Designing an antibody against a VOC domain-containing protein

The target is a VOC domain-containing protein from Actinomycetota, and the binder is an antibody Fv. The site is largely helical, a hydrophobic patch surrounded by aspartates.

Target sequence: MFRIRHLTFDCGDPGALADFWCAALGYRRTELGDQHVAEAIPPEGVQAPALLFIKVPEPKTAKNRLHVDLAVADRDAVVQRMLDLGATKVGEYDEWGTQWVTLRDLEGNEVCVAQDPRFSEG

Starting design: VH: EVQLVESGGGLVQPDGSLRLSCAVSGYTYLKVFPLNWIRQAPGKGLEWVASVYYKGQTNYNPSVKGRITISRDDSKNTFYLQMNSLRAEDTAVYYCARNQLIDLVVVIAVWGQGTLVTVSS VL: DIQLTQSPSSLSASVGDRVTITCRASQSLSPSQIRYFNWYQQKPGKAPKLLIYAASSLQSGVPSRFSGSGSGTDFTLTISSLQPEDFATYYCQQYYLQRDTFGQGTKVEIK

Structure prediction before any mutation:
């Protein structure tokens, strides 16, 4: 038995990226943090991995070969909130029977946001 | 408590330039939230002027594009509005206003007291 | 761009009256856009203050006599029992494609 404990982001500014994801998803910062590391945990009652943000000197140079796919209760609301926080929009897609929007976070990491029908229908 | 203080307003001649500043302070200041400039001409309503986002993206009201530049200096927690080629219709109280996260909505919730710009010969 | 038209432009009312201010959007707002539809109060000589966000949600510290409702193109702000401190100008506001739009304002004067 195992669980994914963290989705870990290498980044230039851990505090800013943590604040972005907390505001975007409703995650909360933990006490772990300094200029080199930040951590965020999901809201109470939500079963999801924590997020860890680690300062590294290397910039992102290519498209991520692993990226986060978000299934959310209201896709357009989450997309708009991410844009308001400084994300950029890559595009809108309708493939494999799924519609989603791809954004880049503050570090240029690709993230996909799709409507989760289970939240809409209960 | 987040506080915003505008400065730099005053009397300026037509075609003149002026730089407004907005100093941000307080416990809940998060640099990832956007900052906005909104103006109000005497006896008139509110008009959005410009917004700046954390990564430096900017949006402008078309009425001011090309004459007005918004910018930010995160090292000083300060935002700027550079206004050039000023006209009489730019006479207004200029407010800086900052978004907050309320119930997962990024909404303008904190306003400064405003600074008056008067463009008069 | 979305334009917001408020009605009436001004009104006079007595303390205790129920007041309704309307704001009409030039095109129908989606549910996501409605989450960014807000109401602000501005008292003379003061900065605006957020009253209602997401069309109907009351901001912290705002008296319960204020309420908001609406969908599509038509939105309302209601003051259930007008108080002397409610003398102000009220603005609707909508965010769309990273641009803010304000209504022209409704001035409420107390007799």
């Amino acid at each position: 038995m195992f669980r994914i404990r963290h989705l870990t982001f290498d980044c230039g500014d851990p505090g800013a990226l943590a604040d972005f994801w907390c505001a975007a998803l409703g995650y909360r910062r933990t006490e772990l943090g300094d200029q080199h590391v930040a951590e965020a945990i999901p809201p109470e009652g939500v079963q999801a991995p924590a997020l860890l943000f680690i300062k590294v000197p290397e910039p992102k140079t290519a498209k991520n070969r692993l990226h986060v796919d978000l299934a959310v209760a209201d896709r357009d609301a989450v997309v708009q909130r991410m844009l308001d926080l400084g994300a950029t929009k890559v595009g809108e897609y309708d493939e494999w029977g799924t519609q989603w929007v791809t954004l880049r976070d503050l570090e240029g990491n690709e993230v996909c946001v799709a409507q989760d029908p289970r939240f809409s229908e209960g | 408590e987040v506080q915003l203080v505008e400065s730099g307003g005053g009397l300026v001649q037509p075609d003149g330039s002026l730089r407004l500043s907005c100093a941000v302070s307080g416990y809940t200041y998060l640099k990832v939230f956007p900052l906005n400039w909104i103006r109000q001409a005497p006896g008139k309503g509110l008009e959005w002027v410009a917004s700046v986002y954390y990564k430096g993206q900017t949006n402008y009201n078309p009425s001011v594009k090309g004459r007005i530049t918004i910018s930010r200096d995160d090292s000083k927690n300060t935002f700027y509005l550079q206004m050039n080629s000023l006209r009489a219709e730019d006479t207004a109280v200029y407010y800086c206003a900052r978004n907050q996260l309320i119930d997962l909505v990024v909404v303008i919730a904190v306003w400064g007291q405003g600074t008056l710009v008067t463009v008069s010969s | 761009d979305i334009q917001l038209t408020q009605s009436p432009s001004s009104l006079s009312a007595s303390v205790g009256d129920r007041v309704t201010i309307t704001c009409r959007a030039s095109q129908s707002l989606s549910p996501s856009q409605i989450r960014y539809f807000n109401w602000y109060q501005q008292k003379p000589g003061k900065a605006p203050k957020l009253l209602i966000y997401a069309a109907s949600s009351l901001q912290s510290g705002v008296p319960s006599r204020f309420s908001g409702s609406g969908s599509g193109t038509d939105f309302t702000l209601t003051i259930s029992s007008l108080q002397p401190e409610d003398f102000a100008t009220y603005y609707c506001q909508q965010y769309y494609l990273q641009r803010d739009t304000f209504g022209q304002g409704t001035k409420v004067e107390i007799k």

The site includes target A16, D19 and A23 on one helix, D76 through L85 on another, and the loop residues D13, D74 and L106. Binder residues are marked HC or LC for heavy or light chain, and unmarked residues belong to the target. Numbering is sequential along each chain. All structures and outcomes here come from computation, not measurement.

1. What happens when HC K31L in CDR-H1, HC L101K in CDR-H3 and LC R35G in CDR-L1 come together? The variant is a far poorer predicted binder than the starting design. Originally, HC K31 forms a salt bridge with D13, HC L101 rests against A23, and LC R35 touches A77. The variant has no reliable pose, and the lost salt bridge is only one possible cause.

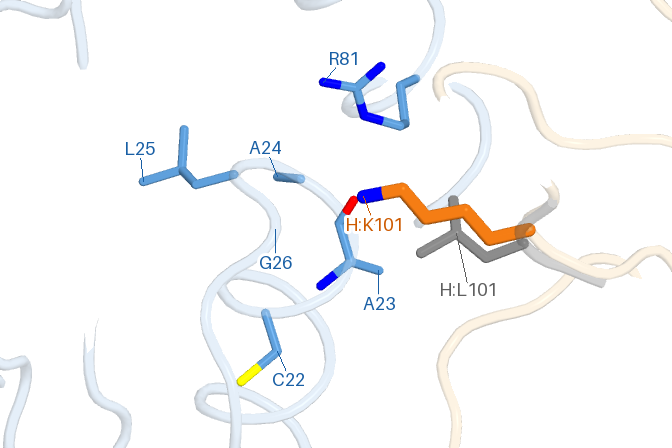
HC L101K, laid onto the earlier pose near A23 and R81, with the old side chain gray, the new one orange and target residues blue. These views use one predicted model apiece and draw its polar contacts as dashes; the discussion ignores those that don't recur across predictions.

2. How does HC L104P, in CDR-H3, fare? It gives a poorer predicted binder. The leucine lies against R81 and hydrogen-bonds to it through its backbone. Proline restricts backbone shape and may disturb that arrangement, though its own contacts are uncertain.

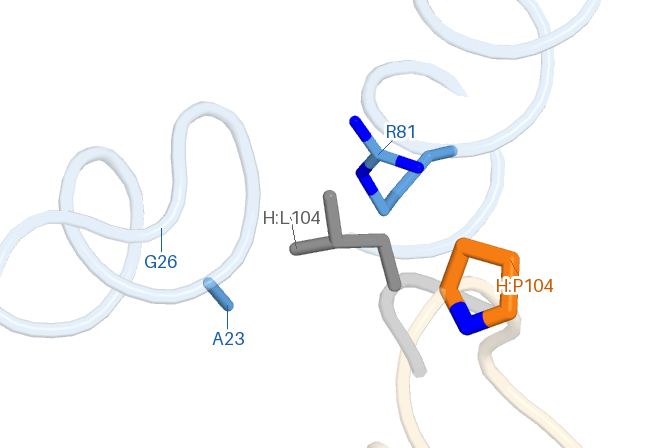
HC L104P beside A23, G26 and R81.

3. What about HC K31T with HC L104F? This is a far poorer predicted binder, with no dependable placement on the target. Threonine cannot keep the salt bridge to D13, and phenylalanine adds bulk beside R81. This trial alone cannot separate the two.

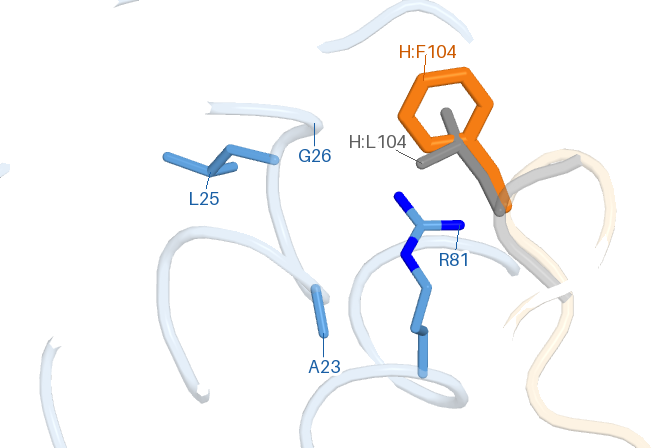
HC L104F near A23, G26 and R81.

4. What comes of combining HC K55T in CDR-H2, HC L101F, and LC S32K in CDR-L1? A far poorer predicted binder results. In the starting design, HC K55 hydrogen-bonds to the L106 backbone, HC L101 meets A23, and LC S32 touches D76. A lysine near D76 looks attractive on charge alone, but without a trustworthy pose we cannot tell what any of the three does.

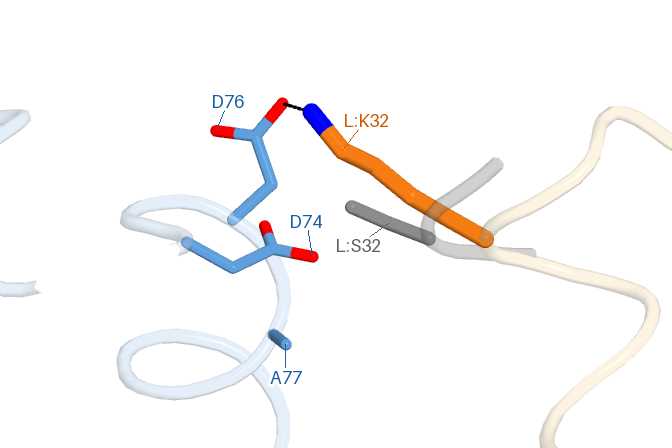
LC S32K beside D74, D76 and A77.

5. What does HC Y54E do in CDR-H2? It makes a far poorer predicted binder, whose position is unresolved. The tyrosine hydrogen-bonds to D13 while covering A16 and L106. Glutamate gives up the ring and would put a negative charge beside an aspartate, so both packing and electrostatics probably suffer.

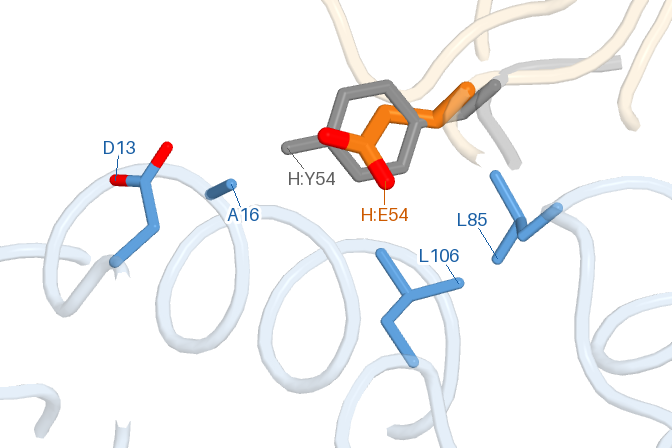
HC Y54E with D13, A16 and L106.

6. How does the design respond to HC V32I in CDR-H1? It becomes a better predicted binder, and this is now the best design so far. Valine touches A16 and D19, while isoleucine keeps both and reaches F20 and L85, suggesting that one more carbon fills hydrophobic space. Elsewhere, LC R35 trades its proximity to the positive R81 for a salt bridge with D74, and HC V106 loses contact with R81.

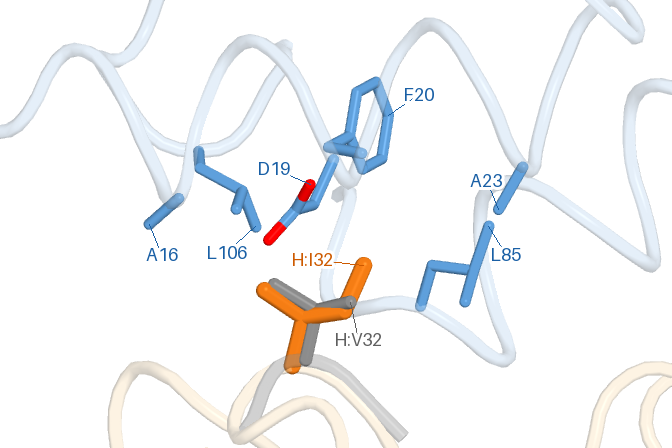
HC V32I among A16, D19, F20 and L85.

7. What follows from HC L101M and HC V106N, both in CDR-H3? The pair yields a poorer predicted binder. Methionine keeps the leucine's contacts with A23 and R81 and adds L85. Asparagine, however, only grazes D84, where valine sits against both D84 and L85, and HC Y54 loses its hydrogen bond to D13. The lost hydrophobic cover may outweigh methionine's gain.

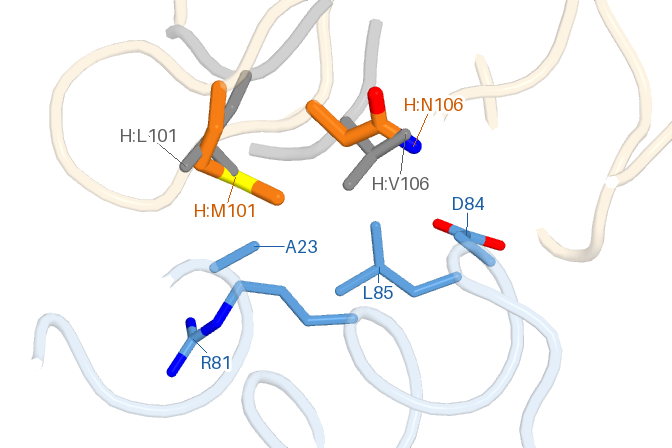
HC L101M and HC V106N with A23, R81, D84 and L85.

8. What is the effect of HC I32Y? The result is a far poorer predicted binder, for which no convincing pose emerges. Isoleucine nestles among A16, D19, F20 and L85, and that space plausibly cannot take a large, rigid ring with a polar tip.

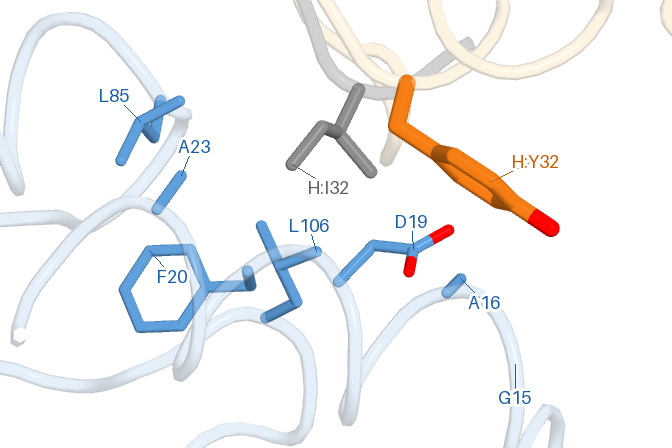
HC I32Y among A16, D19, F20 and L85.

9. And HC P34G, in CDR-H1? It too is a far poorer predicted binder and cannot be placed reliably. The proline only brushes D84, so contacts do not explain the loss. Flexible glycine may loosen the loop that presents HC K31, HC I32 and HC F33.

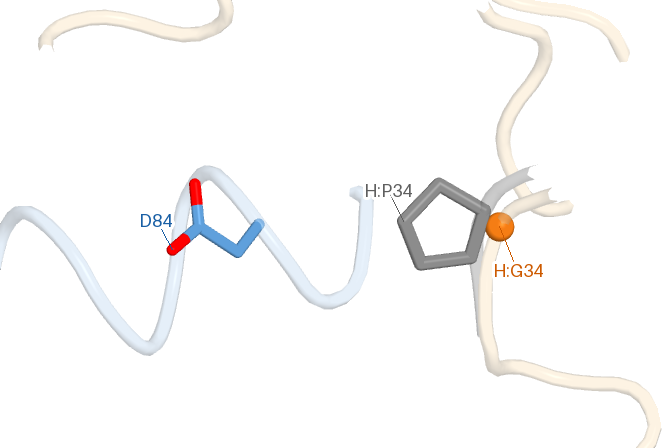
HC P34G near D84.

10. Where do HC P34H, LC R35M and the CDR-L3 substitution LC Y95G lead? They lead to a far poorer predicted binder with an uncertain pose. Besides replacing the proline near D84, they remove the charge that pairs with D74 and the tyrosine that hydrogen-bonds to D84. Any of these could contribute.

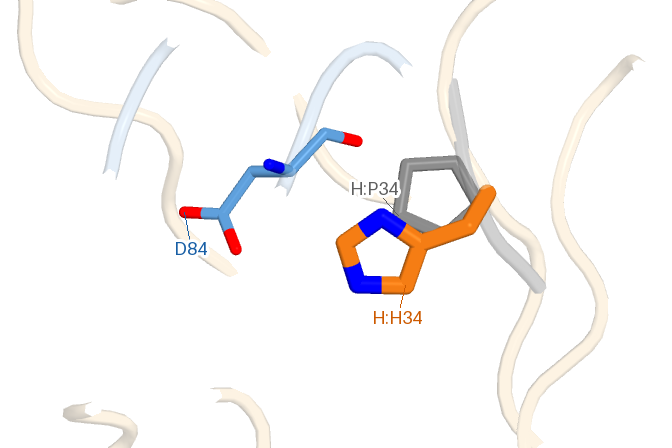
HC P34H near D84.

11. What if HC Q57N, in CDR-H2, accompanies HC L104F? Predicted binding is about the same, and neither is carried forward. HC Q57 skims A87 and T88, and asparagine skims only T88. Phenylalanine preserves the packing and backbone hydrogen bond with R81 and adds contact with G26. This tolerance points to HC K31T as the likelier problem in trial 3, although the surrounding sequence differs.

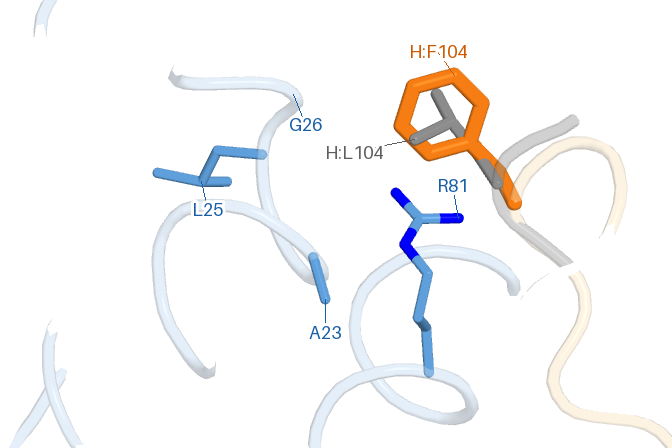
HC L104F beside A23, G26 and R81.

12. How do LC Y36S in CDR-L1 and LC Y95K fare together? They produce a better predicted binder, which becomes the best design so far. Serine gives up the tyrosine's contact with Q80, and lysine stays against D84 without the earlier hydrogen bond, so local contacts do not explain the gain. A shift elsewhere may: HC K55 gains a salt bridge with E107, HC Y53 reaches L85, and HC I32 exchanges L85 for L106.

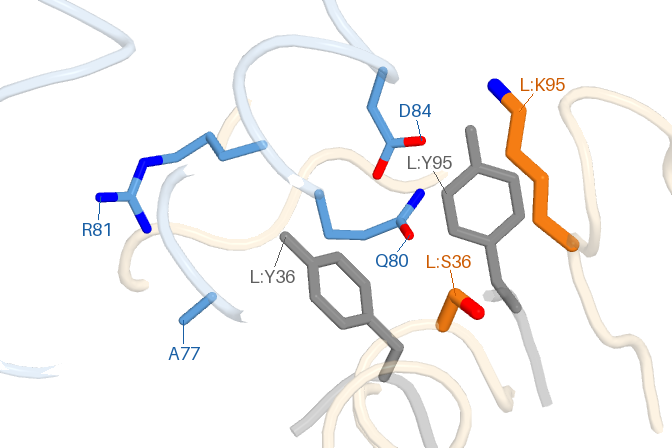
LC Y36S and LC Y95K near Q80, R81 and D84.

13. What happens with HC Y29H in CDR-H1, plus HC Y53E and HC K55R in CDR-H2? The variant is a far poorer predicted binder. Histidine just reaches D19 from a position with no steady contact before. Arginine stays on L106 and hydrogen-bonds to its backbone, but the E107 salt bridge goes. HC Y53 covers D84, L85 and G86, whereas glutamate only grazes G86. Replacing that ring with an acid near D84 is a likely cause, though it is not tested alone.

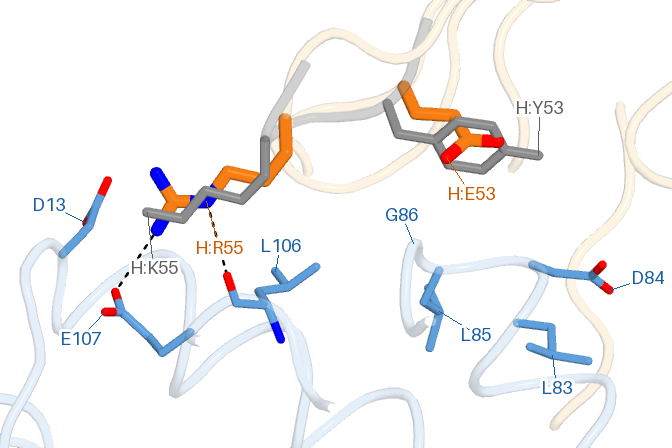
HC K55R and HC Y53E with D84, L85, G86, L106 and E107.

14. What do HC K55N, LC S32E and LC S36R bring? They give a better predicted binder, and all three join the best design so far. Asparagine loses the E107 salt bridge but keeps L106 and hydrogen-bonds to the G86 backbone. Glutamate extends serine's contact with D76 to A77 and Q80, despite the like charge of nearby D74. Arginine, replacing a disengaged serine, lies along Q80 and forms a salt bridge with D84. HC Y54 also gains packing against D13. The new salt bridge may help, but the credit belongs to the set.

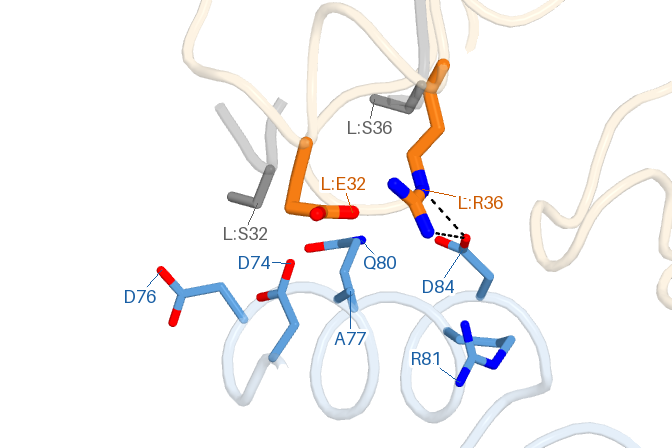
LC S32E and LC S36R with D74, D76, A77, Q80 and D84.

15. How about HC P34S, HC L104N and LC R35K? This is a far poorer predicted binder, lacking a credible pose. Lysine could in principle keep the arginine's pairing with D74, so losing the proline near D84 or the leucine against R81 seems more suspect, but the effects cannot be separated.

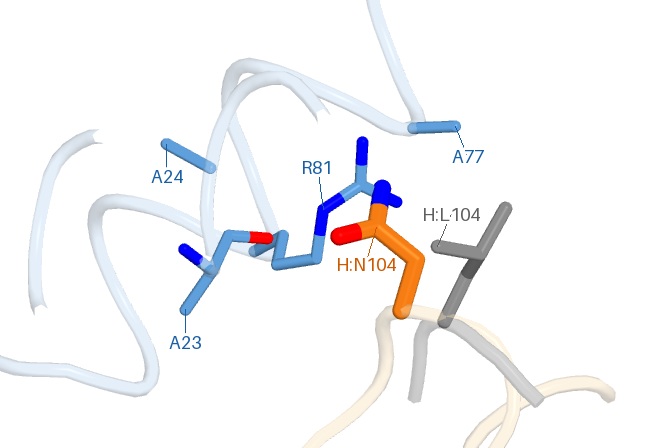
HC L104N, laid onto the earlier pose near A23, A77 and R81.

16. What does HC I32K do? It makes a far poorer predicted binder. Isoleucine fits against A16, D19, F20 and L106, while lysine scarcely meets D13 and A16. HC K31 loses its salt bridge to D13 and HC Q57 its hydrogen bond to G86, although the LC gains contacts with D84 and A87. Despite the surrounding acids, this spot appears too hydrophobic for a charge.

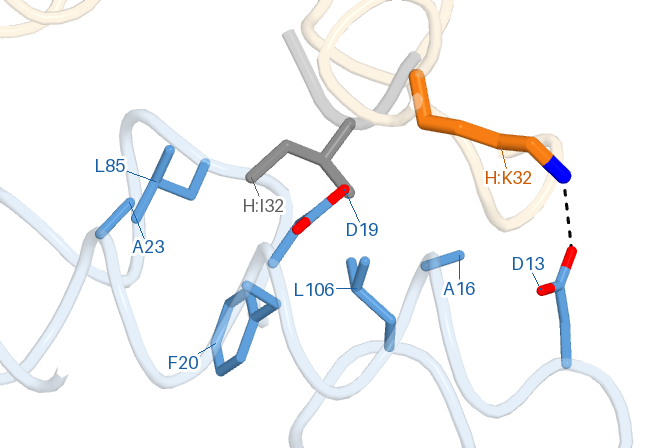
HC I32K among D13, A16, D19, F20 and L106.

The best design overall comes from trial 14 and is a far better predicted binder than the start. It carries HC V32I, HC K55N, LC S32E, LC Y36R and LC Y95K.

Final design: VH: EVQLVESGGGLVQPDGSLRLSCAVSGYTYLKIFPLNWIRQAPGKGLEWVASVYYNGQTNYNPSVKGRITISRDDSKNTFYLQMNSLRAEDTAVYYCARNQLIDLVVVIAVWGQGTLVTVSS VL: DIQLTQSPSSLSASVGDRVTITCRASQSLSPEQIRRFNWYQQKPGKAPKLLIYAASSLQSGVPSRFSGSGSGTDFTLTISSLQPEDFATYYCQQKYLQRDTFGQGTKVEIK

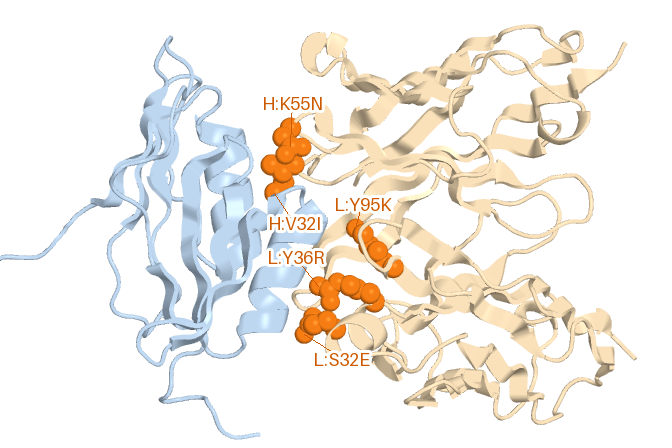
The final complex, with the target pale blue, the binder pale orange and side chains that differ from the start as orange spheres.

So what does this target want? At the patch formed by A16, F20 and L106, the predictions favor a medium-sized aliphatic residue at HC 32, where isoleucine beats valine and far outdoes tyrosine or lysine. They also favor tyrosine at HC 54, which both covers the patch and hydrogen-bonds to D13. Less directly, they support keeping HC F33, HC Y53 and HC V106 over L85, and hydrophobic side chains at HC 101 and HC 104 beside R81.

Around the rim, the best modelled interface pairs positive side chains with aspartates: HC K31 with D13, LC R35 with D74 and LC R36 with D84. The amides of HC N55 and HC Q57 suit the G86 backbone. The evidence for these positions comes from combined substitutions and is less certain. The predictions argue against acids in place of the CDR-H2 tyrosines, proline at HC 104, and replacing HC P34, which appears to matter despite hardly meeting the target.